Target: acyl carrier protein from Bacillota.

Target sequence: MTTFERVKNIIVDSLSCDADQVTLEANLKEDLDADSLEAVELIMAIEDEFGIEIPDEVSTTISTVQQIVDYIDQNA

Starting minibinder sequence: SEERENREVVRVLRDALERLERGDLTEEDVLEIIRRIIALADGHPDRRFARIIIIKFGRFYYRLKRARDGDEVEEIIDEMIEVLRELIRELEQ

Predicted complex (target, then binder):
């Protein structure tokens, strides 16, 4: 399973959104309707799935699915 | 003004700190304190500062919901207390 496919599954489970909405270009808040708390919870679920830690300063800059996937590919 | 907003934030953070230090809260009470802090940060004009608060307290929220026992809950609360103290100090300059 690709990084994107694994991230997409987590997003769908966490946000209860349509899988079809989850594209690499999707914005978590603007396109997938995550609120601030949901976005942080999603980041934590990503960390748990991939066994990584995303620094708080990096977490504040993440807005798109692509950014999550890129971080994982570079750090996991 | 940002100064008036910071005084309001400090007041809310101090109330949260005092409640957490008393130690007579349920898990749901602590989760609600976190939600209130995040909602307050969402409305704050300093967006970089707000984002840091949201990340830190959102992480506490996630961890608290997944805590396996009372020792883990107490560790999370202790960390929250330290973060609250630091935030209040910075906001009061």
């Amino acid at each position: 399973m690709t990084t994107f496919e694994r991230v997409k599954n987590i997003i769908v489970d966490s946000l209860s959104c349509d899988a079809d909405q989850v594209t690499l270009e999707a914005n978590l808040k603007e396109d997938l309707d995550a609120d601030s708390l949901e976005a942080v919870e999603l980041i934590m679920a990503i960390e748990d799935e991939f066994g990584i830690e995303i620094p708080d300063e990096v977490s504040t800059t993440i807005s798109t699915v692509q950014q999550i996937v890129d971080y994982i590919d570079q750090n996991a | 003004s940002e100064e008036r907003e910071n005084r309001e934030v400090v007041r809310v953070l101090r109330d949260a700190l005092e409640r957490l230090e008393r130690g007579d809260l349920t898990e749901e009470d602590v989760l609600e304190i976190i939600r209130r802090i995040i909602a307050l940060a969402d409305g704050h004009p300093d967006r970089r500062f707000a984002r840091i608060i949201i990340i830190k307290f959102g992480r506490f929220y996630y961890r608290l919901k997944r805590a396996r026992d009372g020792d883990e809950v107490e560790e999370i609360i202790d960390e929250m207390i330290e973060v609250l103290r630091e935030l209040i100090r910075e906001l009061e300059q």

All structures and binding effects described here are computed predictions; none were measured.

## Variant 1: E21Q

E21Q left predicted binding about level with the starting design. Neither the glutamate nor the glutamine, in the binder's first helix, made steady contact with the target, so removing the charge had little to act on. The starting design remained the incumbent, the best design so far and the basis for the next variant.

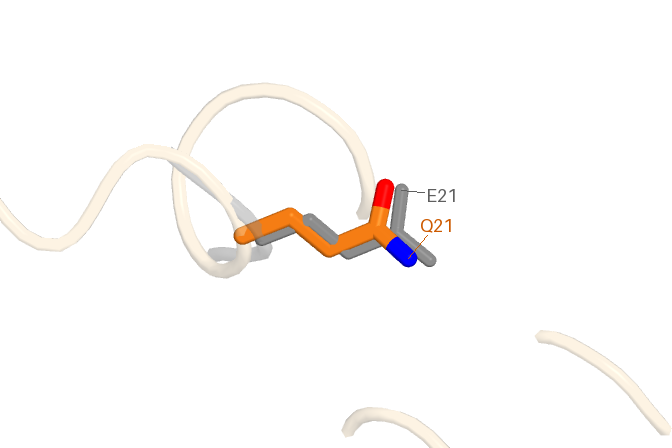
E21Q, with no target residue near enough to draw; close-ups show the old side chain in gray, the new one in orange and target residues in blue. These views use one predicted model apiece and draw its polar contacts as dashes; the description keeps to bonds found in a majority of the models.

## Variant 2: I55V

With I55V, the prediction was essentially unchanged. Binder I55, in helix 3, packed against target D56 and S59, and valine kept those contacts while also meeting target T60. Both side chains are hydrophobic and branch close to the backbone, which probably let one stand in for the other. With no gain, the incumbent kept I55.

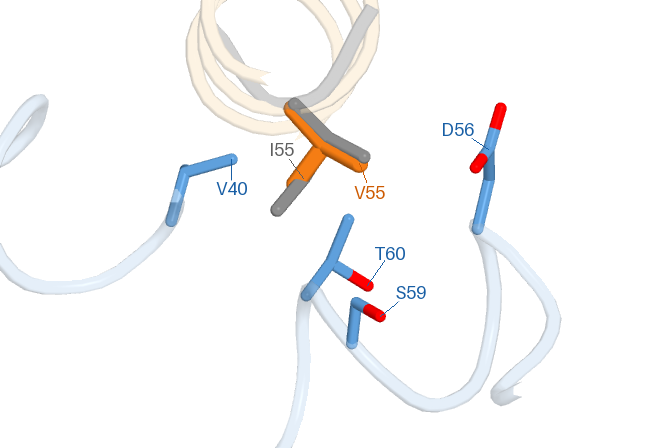
I55V beside target V40, D56, S59 and T60.

## Variant 3: G58M

G58M came out far behind in the prediction. The glycine in binder helix 3 only grazed target L37 and V40, and with methionine the complex could not be modelled with confidence. A hydrophobic side chain might seem a natural partner for those residues, but glycine may mark a spot where the helices approach too closely to admit one so long. G58 stayed.

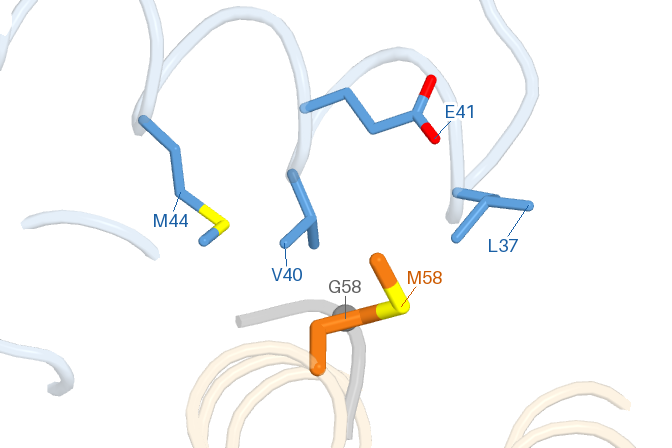
G58M with target L37, V40, E41 and M44.

## Variant 4: Y61E

Y61E made a much poorer predicted binder and was dropped. The tyrosine in binder helix 3 had rested against target L37 and E41. Glutamate gave up that packing and put a negative charge close to E41. The hydrogen bonds from binder D42 to target S36 and from binder R59 to target S59 also disappeared. Losing the ring probably unsettled the interface, and charge repulsion may have added to the cost.

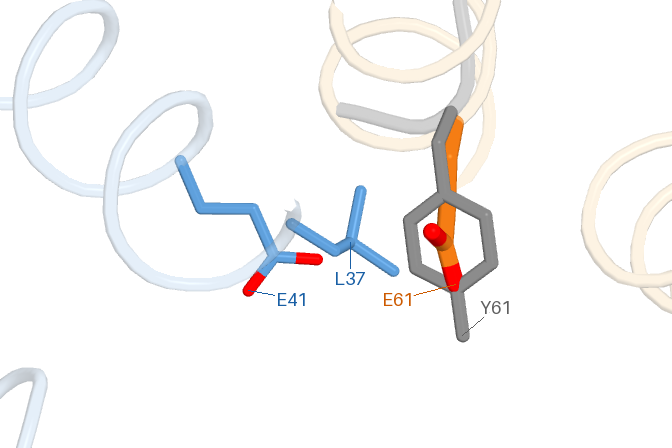
Y61E next to target L37 and E41.

## Variant 5: I38W, I52D, I55Y and Y61S

Together, I38W, I52D, I55Y and Y61S fell far behind the incumbent in the prediction. Binder I38, in helix 2, had lightly touched target S36 and L37, while I52, in helix 3, had brushed target E57 and T60. I55 and Y61 had supplied firmer packing.

The variant had no reliable modelled placement. It introduced bulky rings at 38 and 55, put an acid near an acidic surface at 52 and removed the ring at 61. Any of these could have hurt, and none was kept.

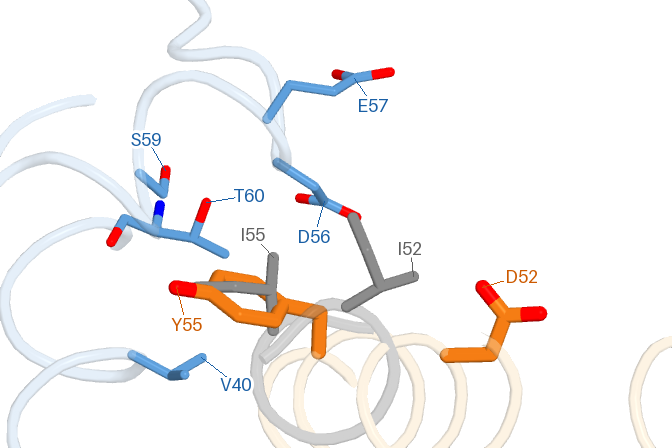
I55Y and I52D with target V40, D56, E57, S59 and T60.

## Variant 6: I54L

The I54L variant was a far poorer predicted binder. Binder I54, in helix 3, packed on target S36, and leucine kept that contact and reached target V40 as well. The contacts did not explain the loss. Leucine has the same size as isoleucine but branches farther from the backbone, so shape may have mattered. The incumbent retained I54.

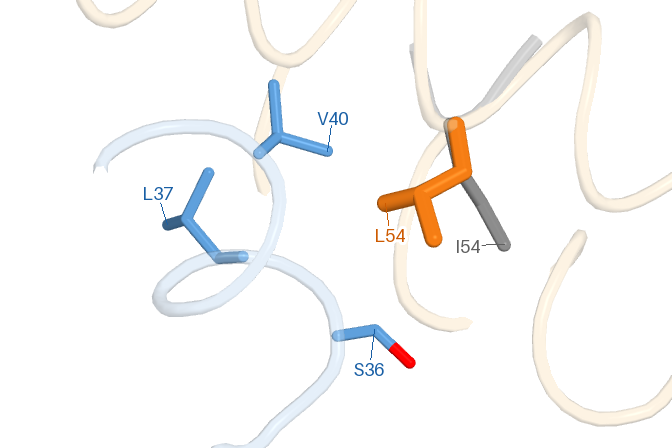
I54L facing target S36, L37 and V40.

## Variant 7: R59N

R59N finished well behind in the prediction, by a large margin. From binder helix 3, the arginine had packed on target M44, formed salt bridges with target E47 and D56, and hydrogen-bonded to target S59 and the backbone of target I54. Asparagine made only glancing contact with D56. Binder Y62 also lost its packing on target A45 and its hydrogen bond to target D48. A short, neutral amide apparently could not replace arginine's reach and charge, and R59 stayed.

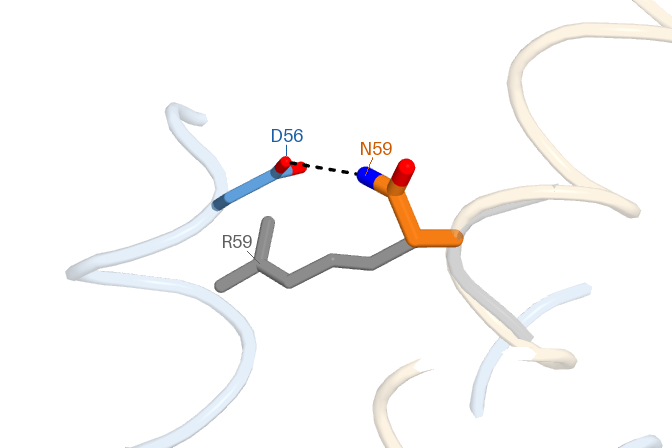
R59N near target D56, with the old binder laid onto the new pose.

## Variant 8: Y62N

Y62N came out ahead in the prediction and became the incumbent. The tyrosine in binder helix 3 had packed on target E41, M44, A45 and D48, with a hydrogen bond to D48. Asparagine kept only the packing on E41 and M44. Binder R59 also lost its hydrogen bond to target S59, and binder Y61 no longer packed on target E41.

These losses did not account for an improvement. Perhaps the smaller polar residue let the helix settle more comfortably against the target. Counting contacts would have been a poor guide here.

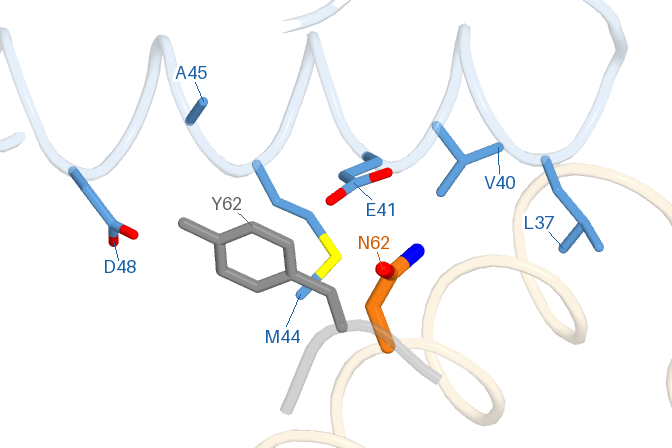
Y62N among target L37, V40, E41, M44, A45 and D48.

## Variant 9: E32A, A39E, R47Q and I52L

Combining E32A, A39E, R47Q and I52L gave a better predicted binder, and all were carried forward in the new incumbent. Binder positions 32 and 39, in helix 2, and 47, in a loop, had no steady target contact before or after. At position 52, isoleucine had packed on target D56 and T60 in the previous incumbent, whereas leucine packed only on T60.

The contacts offered no clear reason for the gain. Alanine and leucine both favor helices and might have steadied the fold, but no mutation was tested alone, so the credit belonged to the set.

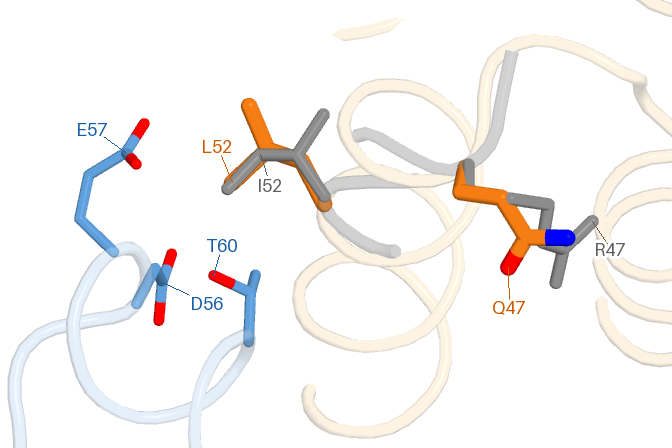
I52L and R47Q with target D56, E57 and T60.

## Variant 10: Y61R

Y61R put the design far behind in the prediction and was discarded. Arginine traded the tyrosine's packing on target L37 for a salt bridge with target E41. Binder L52 gained contact with target D56, but binder R35 and I38 both came away from L37, and binder D42 lost its hydrogen bond to target S36.

Both charges had now fared badly at position 61, so repulsion could not be the common cause. The likelier one was the loss of a ring against hydrophobic L37, which a salt bridge did not repay.

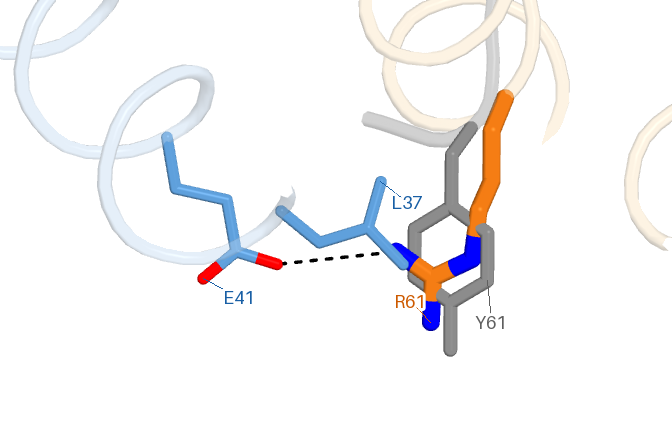
Y61R beside target L37 and E41.

## Variant 11: R48K, I55E, G58R and R59G

The variant carrying R48K, I55E, G58R and R59G, all in binder helix 3, was a much poorer predicted binder. R48 had made no steady target contact, but I55 had packed on target D56, S59 and T60, G58 had lain close to target L37 and V40, and R59 had bridged target E47 and D56.

No confident binding arrangement emerged. An acid near D56, a long side chain at 58 and the removal of R59 were all plausible causes that could not be separated. Placing an arginine one position earlier did not rescue the design, and the incumbent stood.

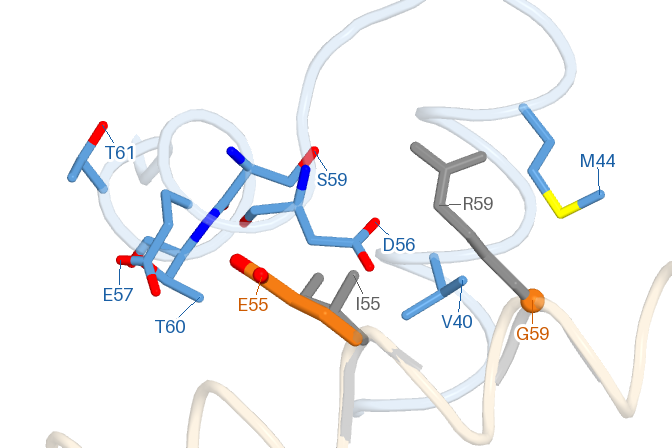
R59G and I55E with target V40, M44, D56, E57, S59, T60 and T61, the variant laid onto the earlier design's pose.

## Variant 12: I54L

Tried on the updated incumbent, I54L came out behind in the prediction, though less severely than before. Leucine again added target V40 to the packing on target S36, and this time binder D42 lost its hydrogen bond to S36. That bond had survived in variant 6, so its loss could not explain both results. A preference for isoleucine's shape fitted both, and I54 was kept.

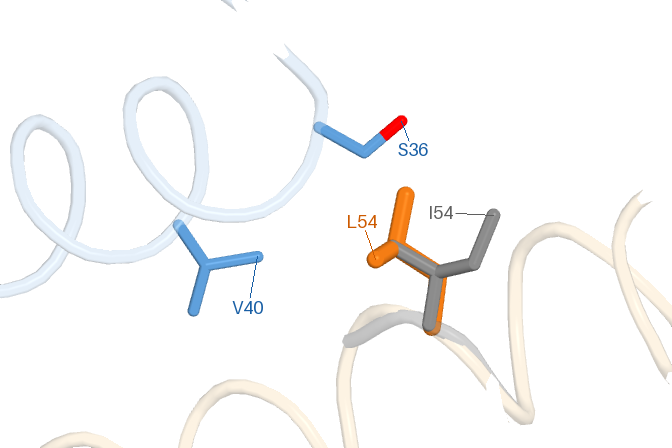
I54L against target S36 and V40.

## Variant 13: R35L, D42L, L52F and Y61H

R35L, D42L, L52F and Y61H together left the design trailing far behind in the prediction. In the incumbent, binder R35 and Y61 packed on target L37, binder D42 hydrogen-bonded to target S36, and binder L52 packed on target T60. The variant could not be placed reliably on the target. Leucine's side chain cannot make D42's hydrogen bond, and phenylalanine may have crowded position 52, but no single cause was established. The set was rejected.

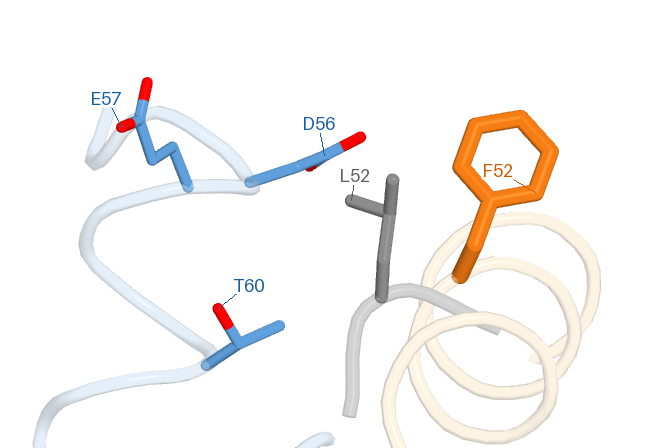
L52F with target D56, E57 and T60.

## Variant 14: R59N

On this incumbent too, R59N produced a far poorer predicted binder. Arginine had still packed on target M44, paired with target E47 and D56, and hydrogen-bonded to the backbone of target I54. With asparagine, the model found no dependable pose. The gains made elsewhere had evidently not eased the reliance on R59, which was retained.

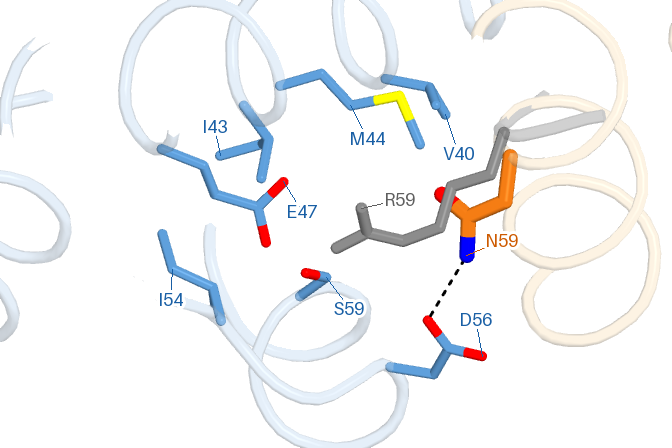
R59N with target V40, I43, M44, E47, I54, D56 and S59.

## Variant 15: I54W

I54W lagged far behind in the prediction and was not adopted. Where isoleucine had packed on target S36, tryptophan spread across target K29, S36 and V40. Binder R66 gained packing on target M44, while binder D42 lost its hydrogen bond to S36. As with leucine, touching more of the target did not help. Both replacements may have nudged the binder out of a fit that suited isoleucine.

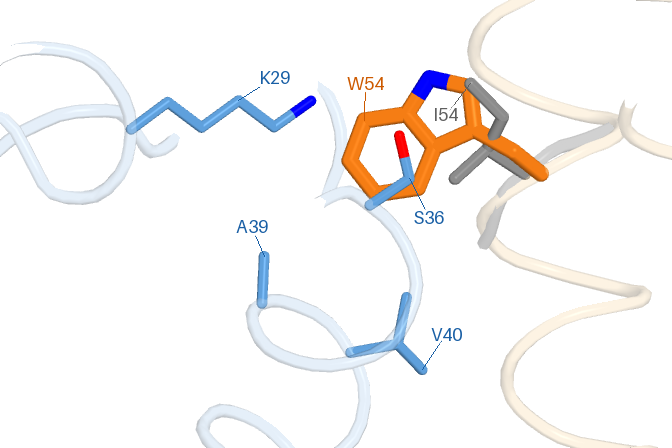
I54W among target K29, S36, A39 and V40.

## Variant 16: M80A

M80A yielded a better predicted binder and took over as the incumbent. Position 80, in binder helix 4, had no steady target contact with either side chain. The visible change was elsewhere, as binder L52 gained packing on target D56. Shortening the methionine may have adjusted how the binder's helices sat together, though this indirect explanation remained an inference.

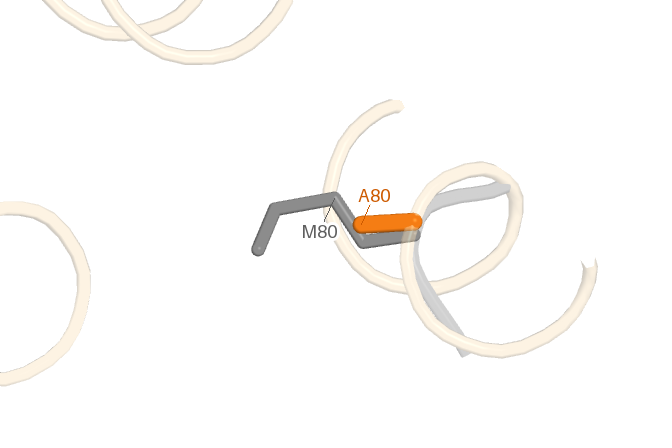
M80A, with no target residue close enough to be shown.

## Variant 17: R59M

With R59M, the design landed far behind in the prediction. Arginine's contacts with target M44, E47, I54 and D56 gave way to a complex that could not be confidently modelled. Methionine is long and could in principle pack on M44, but it cannot form salt bridges. Alongside the asparagine results, this suggested that neither length nor polarity was enough without arginine's charged tip. R59 stayed.

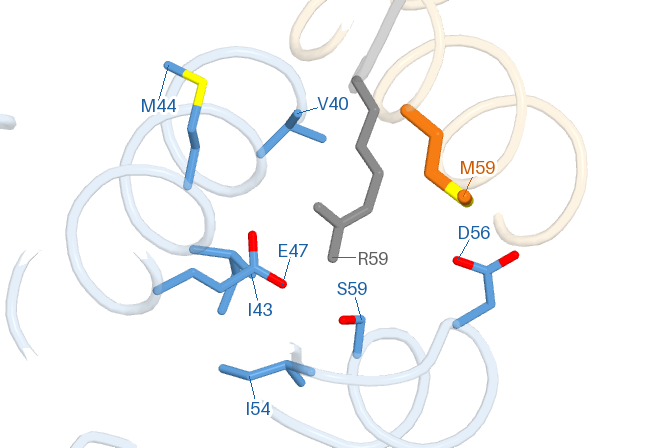
R59M with target V40, I43, M44, E47, I54, D56 and S59.

## Variant 18: Y61H

Y61H roughly tied with the incumbent in the prediction. Histidine preserved the tyrosine's packing on target L37, although binder N62 lost contact with target E41. Unlike glutamate and arginine, it kept an aromatic ring, supporting the idea that the ring mattered most. It also suggested that Y61H alone had not caused the drop in variant 13. The incumbent kept Y61.

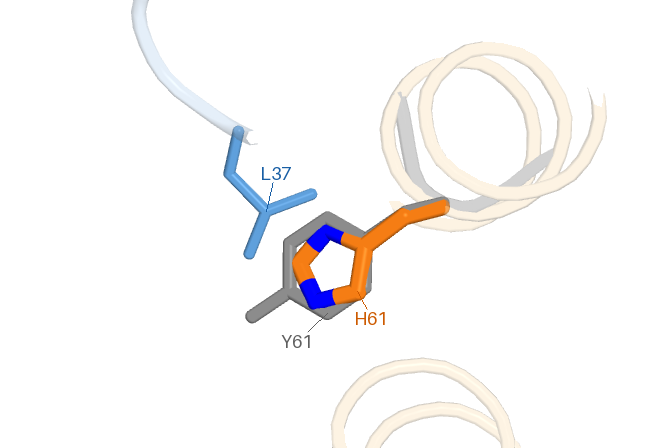
Y61H against target L37.

## The final design

The best design was variant 16, carrying E32A, A39E, R47Q, I52L, Y62N and M80A. It came out far ahead of the starting design in the prediction, with a confidently modelled interface.

Final sequence: SEERENREVVRVLRDALERLERGDLTEEDVLAIIRRIIELADGHPDQRFARLIIIKFGRFYNRLKRARDGDEVEEIIDEAIEVLRELIRELEQ

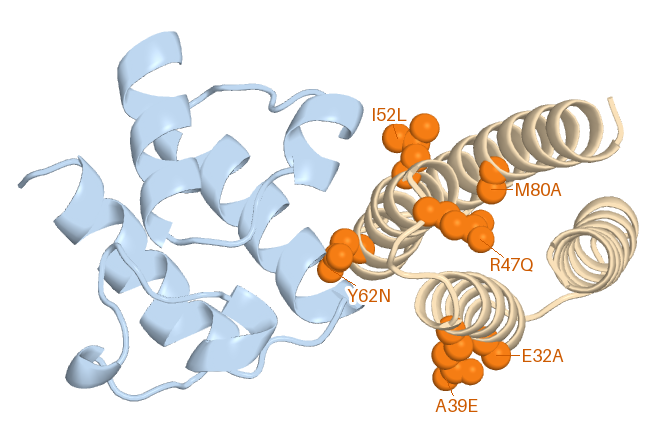
The final complex, with the target in pale blue, the binder in pale orange and side chains that differ from the start as orange spheres.

## What this target wants from a binder

The predictions favored a helix that met the target's acidic surface with well-placed positive charges. Binder R59 was central, bridging target E47 and D56 while contacting target M44 and the backbone of target I54. In the final model, binder R48, K56 and R66 also paired with target E57, D56 and D48, respectively, though none was tested alone.

Around those charges, the predictions favored close-fitting side chains on the binder: isoleucine at 54, isoleucine or valine at 55, glycine rather than methionine at 58, and asparagine rather than tyrosine at 62. Position 61 did best with an aromatic ring against target L37, where binder I38 also packed. Binder R51 and L52 covered target T60, and binder D42 hydrogen-bonded to target S36, a bond missing from several poorer variants.

The changes to avoid, by these predictions, were replacing R59, reshaping or enlarging position 54, filling the space at 58, and exchanging the ring at 61 for either charge. Extra contacts did not reliably improve predicted binding, while a smaller side chain, even away from the interface, sometimes did.